A phenylalanine on a loop, next to a proline, offered a greasy foothold on our target, a gamma-glutamylcyclotransferase AIG2-like domain-containing protein from Chloroflexota. The binder was a nanobody, numbered here sequentially along its chain. Every structure and outcome came from computer prediction, with nothing measured at the bench.

The target sequence: MADQLPVFIYGTLLRGEPYHDRLAAVAAEIQDAVMPGAVLHNLGPFPMLRPGTGRVVGELVWLHSEVDEMALAELDTIEGVRRALYHRERRPVLLTGCGPLLEAWVYVGSEAIAEQYPVIPNGDWRQR

The starting nanobody: QVQLQESGGGLVQAGGSLRLSCAASGTIANFDMVGWYRQAPGKERELVAGIFSNGRLAYADSVKSRFTISRDNAKNTVYLQMNSLKPEDTAVYYCAALRLTPDPKFYWGQGTQVTVSS

Co-folded model of the target and the binder:
Amino acid sequence: MADQLPVFIYGTLLRGEPYHDRLAAVAAEIQDAVMPGAVLHNLGPFPMLRPGTGRVVGELVWLHSEVDEMALAELDTIEGVRRALYHRERRPVLLTGCGPLLEAWVYVGSEAIAEQYPVIPNGDWRQR
Amino acid sequence: QVQLQESGGGLVQAGGSLRLSCAASGTIANFDMVGWYRQAPGKERELVAGIFSNGRLAYADSVKSRFTISRDNAKNTVYLQMNSLKPEDTAVYYCAALRLTPDPKFYWGQGTQVTVSS
Repeated sequence: MADQLPVFIYGTLLRGEPYHDRLAAVAAEIQDAVMPGAVLHNLGPFPMLRPGTGRVVGELVWLHSEVDEMALAELDTIEGVRRALYHRERRPVLLTGCGPLLEAWVYVGSEAIAEQYPVIPNGDWRQR
Repeated sequence: QVQLQESGGGLVQAGGSLRLSCAASGTIANFDMVGWYRQAPGKERELVAGIFSNGRLAYADSVKSRFTISRDNAKNTVYLQMNSLKPEDTAVYYCAALRLTPDPKFYWGQGTQVTVSS
């Protein structure tokens, strides 16, 4: 059986953001988290995460075990926009208030596109 | 619905040049980005060059200084001038347009093959 990793989210899927409902149907648990070694760019309607020297504030989402492979595939395949803008990779994330580093899936934006847009200085989409 | 049609691909010797054209059915000035992606066999589709609505240009590191993107808004056409071509540039090249609002959407052409022989 493949181990299930949580997904680190940092943008329009966060709790309180306009597209959270798209995630809610497949999420079993959501906890606050911070990704070290990353920066967040503001594209306007949504952000892009890139490796960098900052920290990004977000959430870890555990998917329902019965749909985890299909849910990841849906996140990867939701419109060609995401495939053209992002790739998915594994990176360490710190649970806020708990302390451990966990490995998580994260969508990392295209460097060439992200460089065209300003960095969010505090790394927090909801406080941009 | 926006349609994009590529032309100008083909077979070329290493060190040669090609110019790709992309004719659009809609006004290209209204997109947040227009540009070119490529996909080699067994690889993910990657951005080659883009023109953003504010006029800024982006290039992949592997093509910087060799490729030049331009557009002609009056003709609704985007161009990719490819010089000093290498076998590693062999791929299907796709014209692309990105509209971020109201919902993000890419529009893609059908692709044109570029083959660079050694």

That phenylalanine was the target's Phe46. At the outset, the binder's CDR3 loop lay against it and Pro45, reaching also to Tyr19 and to a loop carrying Ala84 and Leu85. The binder's CDR2 met a helical stretch around the target's Ala112, Ile113 and Gln116. Each step altered the running best, initially this starting design.

## Step 1: Two CDR3 positions

P102L+F106R weakened predicted binding. The binder's Pro102 had made no steady contact, while its Phe106 had rested on the target's Val81, Ala84 and Leu85. A charged arginine plausibly suited that nonpolar patch poorly, but the variant could not be placed reliably, and neither substitution was isolated.

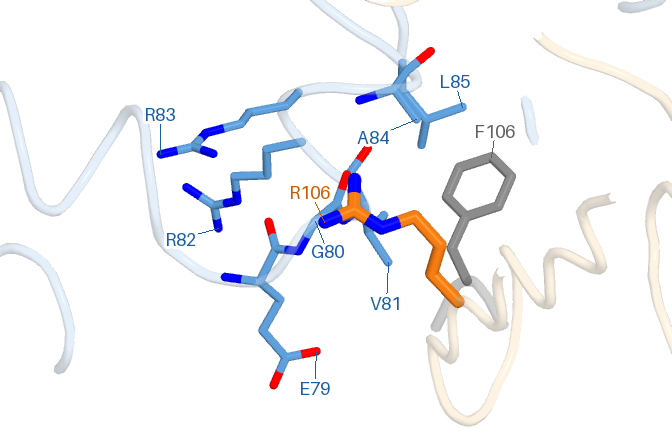
F106R overlaid on the earlier pose near target Val81, Ala84 and Leu85, with the old side chain gray, the new one orange and target residues blue. Here and below, any dashes link polar atoms that lie close in one sampled model; the text goes by what most predictions agree on, which may be fewer bonds.

## Step 2: Glutamate and tyrosine

With A58E+F106Y swapped in, the nanobody ended up a weaker predicted binder. Its CDR2 Ala58 had sat against the target's Ala112, where glutamate would bring bulk and charge, and tyrosine added a hydroxyl to the ring facing the target's Leu85. Either could have hurt; no dependable pose emerged to say which.

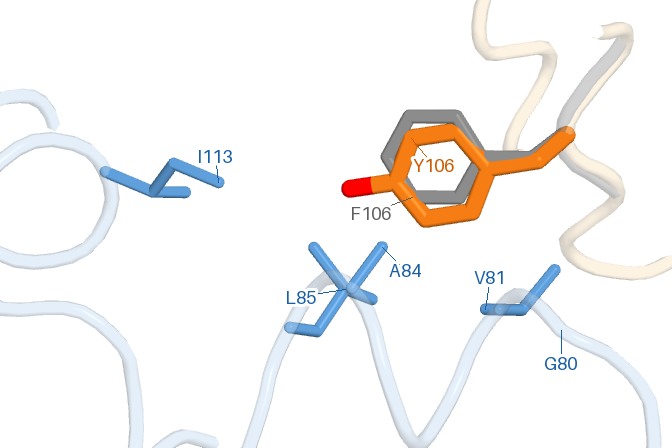
F106Y overlaid on the earlier pose near target Val81, Ala84 and Leu85.

## Step 3: Aliphatic side chains in CDR3

The predicted effect of L100I+P102L was strongly favorable, and this became the running best. The binder's Ile100 kept leucine's contacts with the target's Pro45 and Phe46 and added Leu43 and Tyr117. Leu102 reached the target's Pro18 and Tyr19, where proline had held nothing.

Broader nonpolar burial apparently outweighed some losses, including the hydrogen bond from the binder's Tyr37 to the target's Ala84 backbone. Since P102L had also appeared in step 1, its companion substitution evidently mattered.

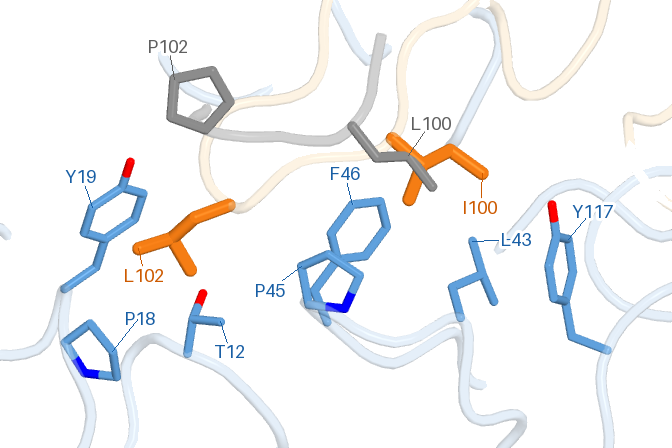
L100I+P102L among target Pro18, Tyr19, Leu43, Pro45, Phe46 and Tyr117.

## Step 4: Positions 56 and 101

Predicted affinity following R56K+T101I fell sharply against the running best. The binder's Arg56, in CDR2, had leaned on the target's Gln116 and hydrogen-bonded to its backbone, while Thr101 in CDR3 had only grazed the target's Pro45 and Phe46. With no credible complex, the cause remained open.

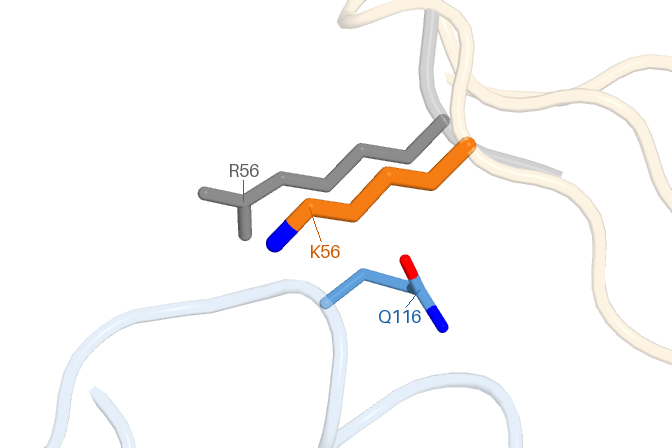
R56K beside target Gln116.

## Step 5: Neighbors in CDR2

R56K+L57A left predicted binding essentially unchanged, and the running best stayed. The binder's Lys56 lost the hydrogen bond and merely brushed the target's Gln116, as both leucine and alanine did at 57. Arginine's bond thus looked dispensable, shifting suspicion for step 4 toward T101I.

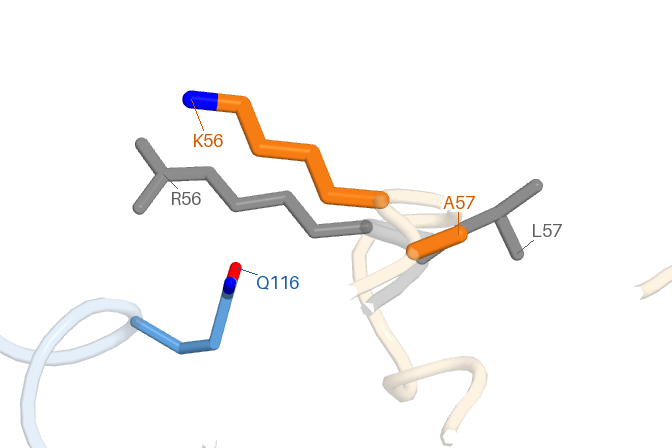
R56K+L57A beside target Gln116.

## Step 6: Across CDR2 and CDR3

Swapping in R56L+L57P+T101Y+F106L gave a much weaker predicted binder, with no trustworthy pose. Proline could have constrained CDR2 near the target's Gln116, tyrosine enlarged position 101, and leucine removed the ring lying on the target's Ala84 and Leu85. These effects could not be separated.

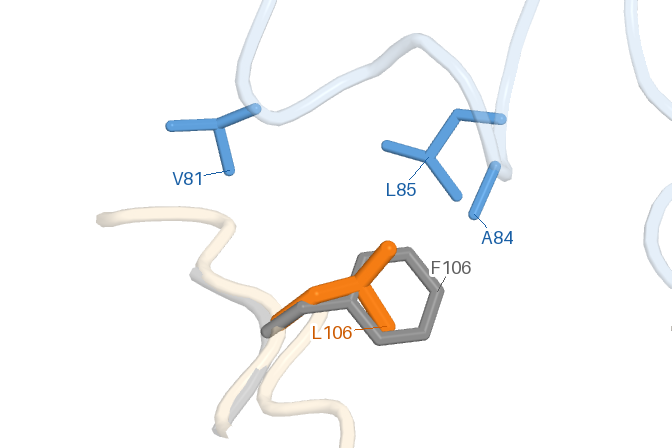
F106L overlaid on the earlier pose near target Val81, Ala84 and Leu85.

## Step 7: Positions 29 and 101

The computed effect of A29L+T101I was strongly unfavorable, again without a reliable pose. The binder's Ala29, in CDR1, had no steady target contact. Every variant replacing its Thr101 had now fared badly, suggesting that this small polar residue supported the loop's shape in a way its faint contacts did not reveal.

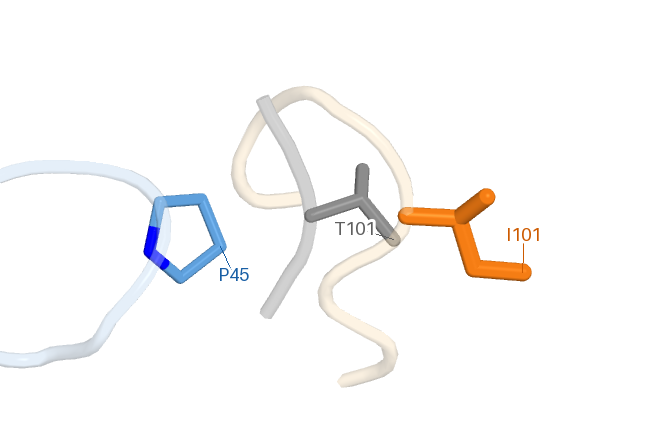
T101I overlaid on the earlier pose near target Pro45.

## Step 8: A glycine and aromatic rings

Modelled affinity decreased following L57G+I100F+K105W+F106Y. The binder's Phe100 gained the target's Leu85 and Ile113 but gave up Pro45. Tyr106 left the target's Ala84 and Leu85 to hydrogen-bond with the Val81 backbone. Gly57 and Trp105 held nothing steadily, and Arg56 lost its hydrogen bond. Perhaps the larger rings displaced better-fitting contacts.

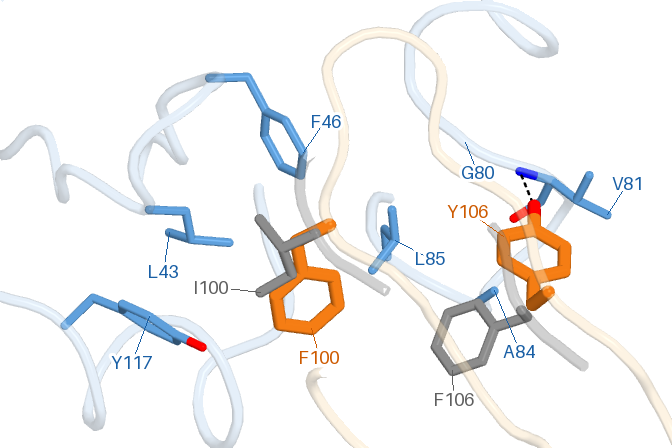
I100F+F106Y near target Leu43, Phe46, Val81, Leu85 and Tyr117.

## Step 9: Lysines, serine and proline

R56K+A58S+R99K+D103P strengthened predicted binding and became the running best. The binder's Ser58 turned a glancing contact into packing on the target's Ala112 and a hydrogen bond to its backbone. Pro103 settled against the target's Tyr19, which aspartate had only skimmed. Lys56 still lay on Gln116 without arginine's bond, and position 99 stayed out of contact.

Serine and proline were the likeliest contributors, though neither was isolated. The gain came despite the binder's Asp61 approaching the target's like-charged Glu111.

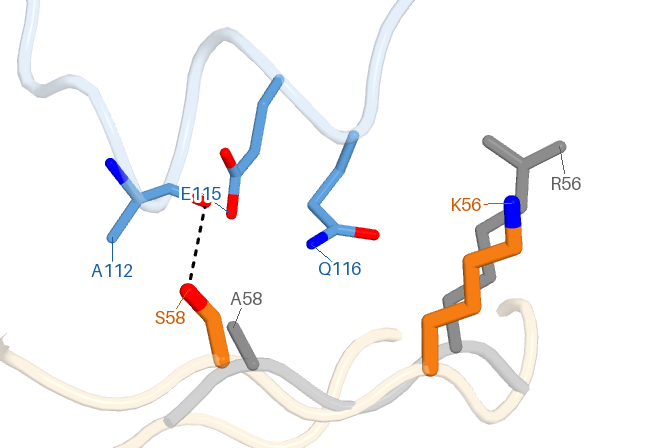
A58S+R56K beside target Ala112, Glu115 and Gln116.

## Step 10: Moving rings around

With F52I+L57F+L102F+P103Y, the nanobody became a far weaker predicted binder and had no convincing pose. Its CDR2 lost the Phe52 ring that had covered the target's Ile113, Gln116 and Tyr117, and gained one at the peripheral position 57. Its Leu102, previously nestled among the target's Thr12, Pro18, Tyr19 and Phe46, grew larger, as did neighboring position 103. Lost packing and crowding were both plausible.

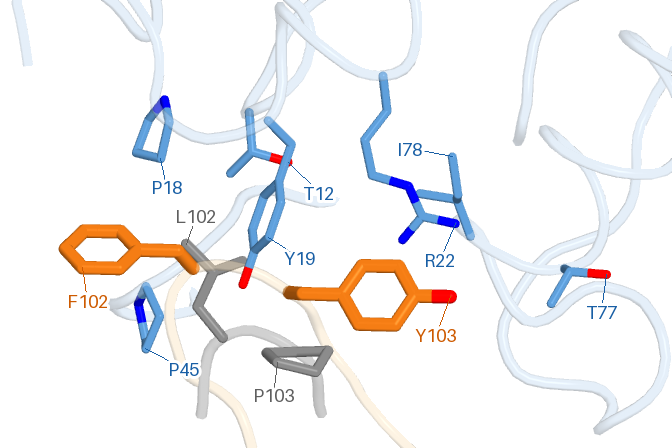
L102F+P103Y near target Thr12, Pro18, Tyr19 and Pro45.

## Step 11: Positions 58 and 98

S58I+L98H had a markedly unfavorable predicted effect. Isoleucine could not supply the hydrogen bond from the binder's Ser58 to the target's Ala112 backbone. Histidine made CDR3 position 98 more polar, where leucine had lightly touched the target's Leu85 and Ile113. No settled pose was available to distinguish these explanations.

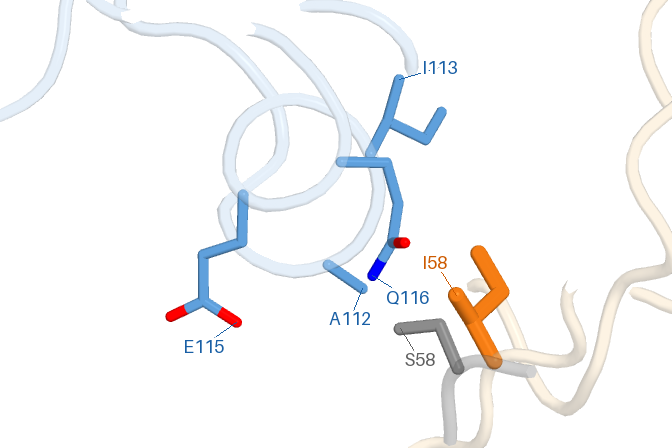
S58I near target Ala112, Ile113, Glu115 and Gln116.

## Step 12: Trading alanine and leucine

Predicted affinity increased following A29L+L57A, and both were carried forward. The binder's Leu29 made no steady contact, but Ala57 formed a backbone hydrogen bond to the target's Gln116, and Ser58 bonded to Gln116 too.

Trimming position 57 may have let CDR2 sit closer. L57A had produced no such bond in step 5, so any benefit seemed to depend on context, perhaps on Ser58. The presence of A29L here also pointed further toward T101I as the trouble in step 7.

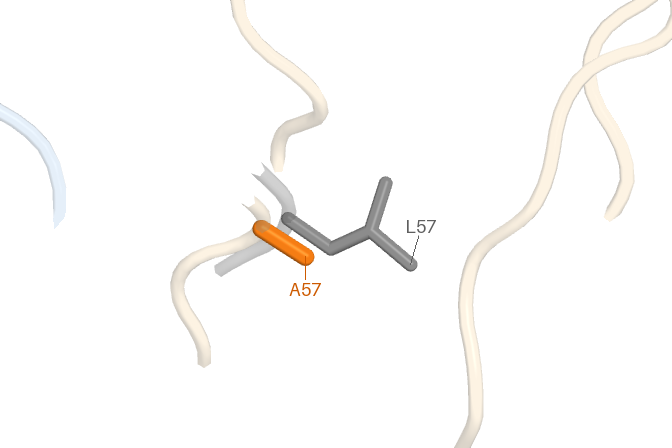
L57A, with no target residue near enough to be drawn.

## Step 13: Aspartate and tyrosine

S58D+P104Y greatly weakened predicted binding. The binder's Ser58 had hydrogen-bonded to the target's Ala112 backbone, Glu115 and Gln116; aspartate lost these bonds and put negative charge near Glu115. In CDR3, Tyr104 kept proline's contacts with the target's Phe46 and Leu85 and bonded to the Gly80 backbone. However, the binder's framework residues Tyr37 and Leu47 lost their packing, suggesting a wider shift.

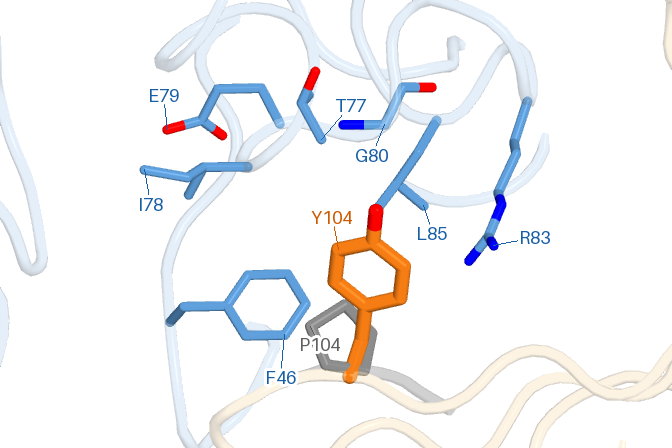
P104Y near target Phe46, Gly80 and Leu85.

## Step 14: Polar side chains in CDR3

Swapping in I100T+P103R produced a much weaker predicted binder that could not be positioned with confidence. Threonine put a smaller, polar group where the binder's Ile100 had met the target's Leu43, Pro45, Phe46 and Tyr117. That seemed the likelier cost, since the binder's Pro103 now only grazed Tyr19, although arginine could also have loosened the loop.

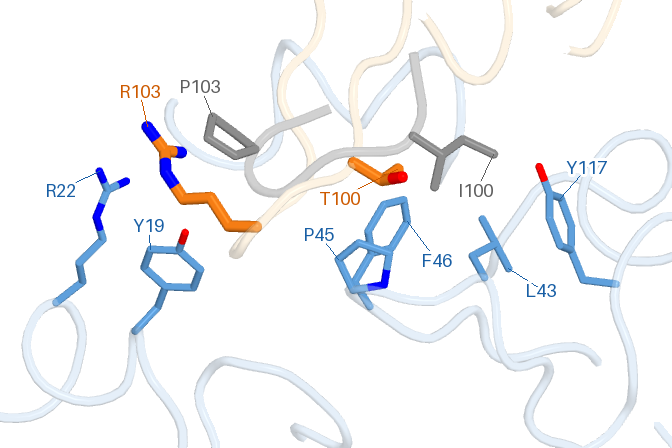
I100T+P103R near target Tyr19, Leu43, Pro45, Phe46 and Tyr117.

## Step 15: Leucine and valine

The modelled effect of S58L+P104V was heavily unfavorable. The binder's Leu58 still touched the target's Ala112 but made no hydrogen bonds, while Val104 retained the target's Phe46 and Leu85. The same framework contacts vanished as in step 13, so charge repulsion alone was an unlikely explanation. Both variants had sacrificed serine's bonds and proline's rigidity together.

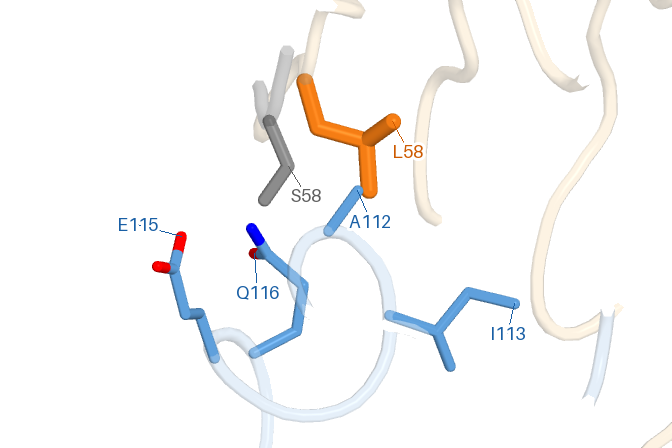
S58L near target Ala112, Ile113, Glu115 and Gln116.

## Step 16: Arginine and tryptophan

Computed affinity decreased following Y59R+L102W. In the binder's CDR2, Arg59 skimmed the target's Ala112 just as tyrosine had. Trp102 kept the target's Thr12, Tyr19 and Phe46, exchanged Pro18 for Arg82, and made a backbone hydrogen bond to Tyr19. The binder's Phe106 and Trp108 moved from the target's Arg83 to Ala84. Bulk may have shifted the fit, but the contacts did not clearly explain the decline.

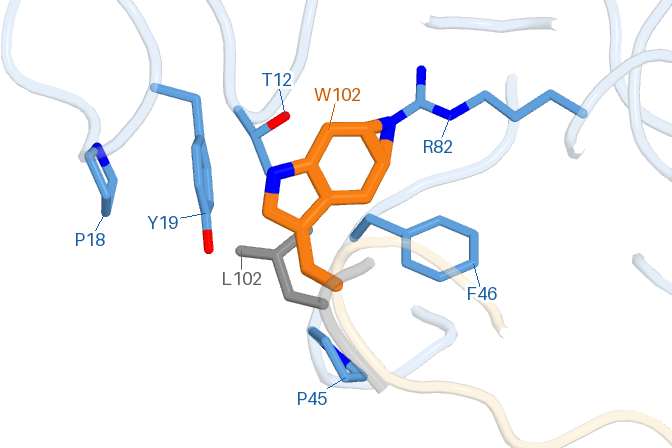
L102W among target Thr12, Pro18, Tyr19, Phe46 and Arg82.

## Step 17: Positions 104 and 106

P104I+F106N severely weakened predicted binding. The binder's Ile104 preserved contact with the target's Phe46 and Leu85, but Asn106 made no steady contact where phenylalanine had covered Arg83 and Leu85. The binder's Ala57 also lost its hydrogen bond. A small amide probably could not replace the broad ring, though losing proline may have contributed.

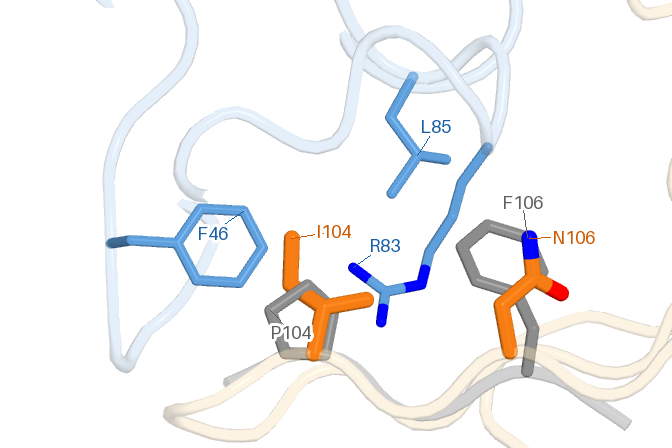
P104I+F106N near target Phe46, Arg83 and Leu85.

## Step 18: Glycines, leucine and methionine

With F52L+N54G+L102G+F106M in place, the nanobody was a far weaker predicted binder, without a dependable pose. Its Asn54 had no steady contact, but the other substitutions removed the rings facing the target's Ile113 and Leu85 and the side chain beside Tyr19. Lost nonpolar packing and added flexibility were reasonable suspects.

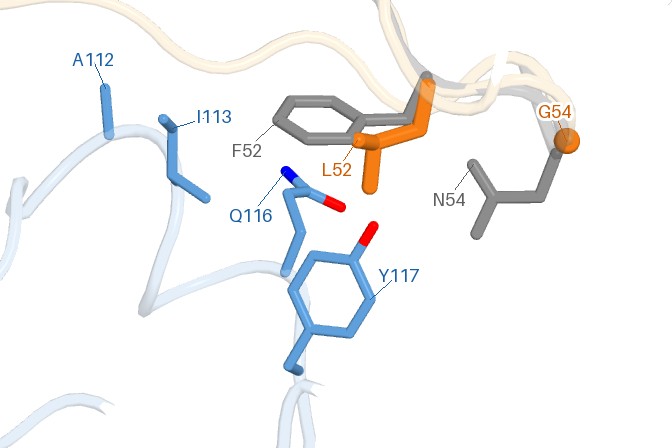
F52L+N54G overlaid on the earlier pose near target Ala112, Ile113, Gln116 and Tyr117.

## The resulting design and its target

The overall best came from step 12 and carried A29L+R56K+L57A+A58S+R99K+L100I+P102L+D103P. Its predicted binding was far better than the start's, with a confidently modelled interface.

Its sequence: QVQLQESGGGLVQAGGSLRLSCAASGTILNFDMVGWYRQAPGKERELVAGIFSNGKASYADSVKSRFTISRDNAKNTVYLQMNSLKPEDTAVYYCAALKITLPPKFYWGQGTQVTVSS

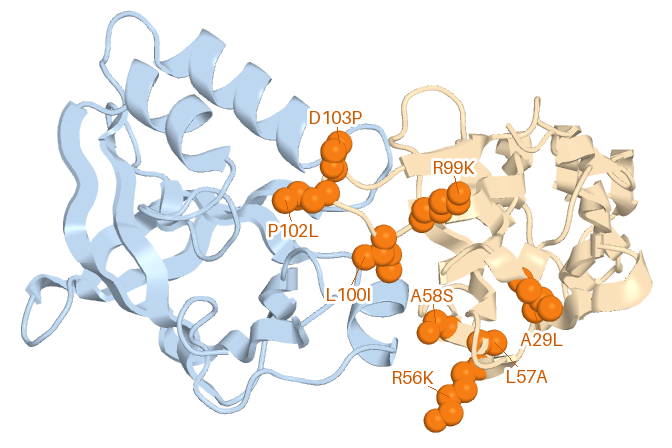
The final complex, with the target pale blue, the binder pale orange and side chains differing from the start as orange spheres.

Substitutions always came in groups, so preferences at single positions remained inferences. Around the target's Phe46, the predictions favored medium-sized nonpolar side chains: the binder's Ile100 reaching toward Leu43, Pro45 and Tyr117, Leu102 toward Pro18 and Tyr19, and Pro104 toward Leu85. They favored keeping the binder's Phe52 over the target's Ile113, Gln116 and Tyr117, and its Phe106 over Arg83 and Leu85, with framework Tyr37, Leu47 and Trp108 packing alongside.

At the target's helix, the predictions favored small residues and hydrogen bonds, with the binder's Ala57 backbone meeting Gln116 and its Ser58 meeting Ala112, Glu115 and Gln116. They argued against bulk or negative charge at binder position 58, aromatic rings at 100 or 102, a small polar residue at 100, and replacing Thr101, Pro104 or either interface phenylalanine.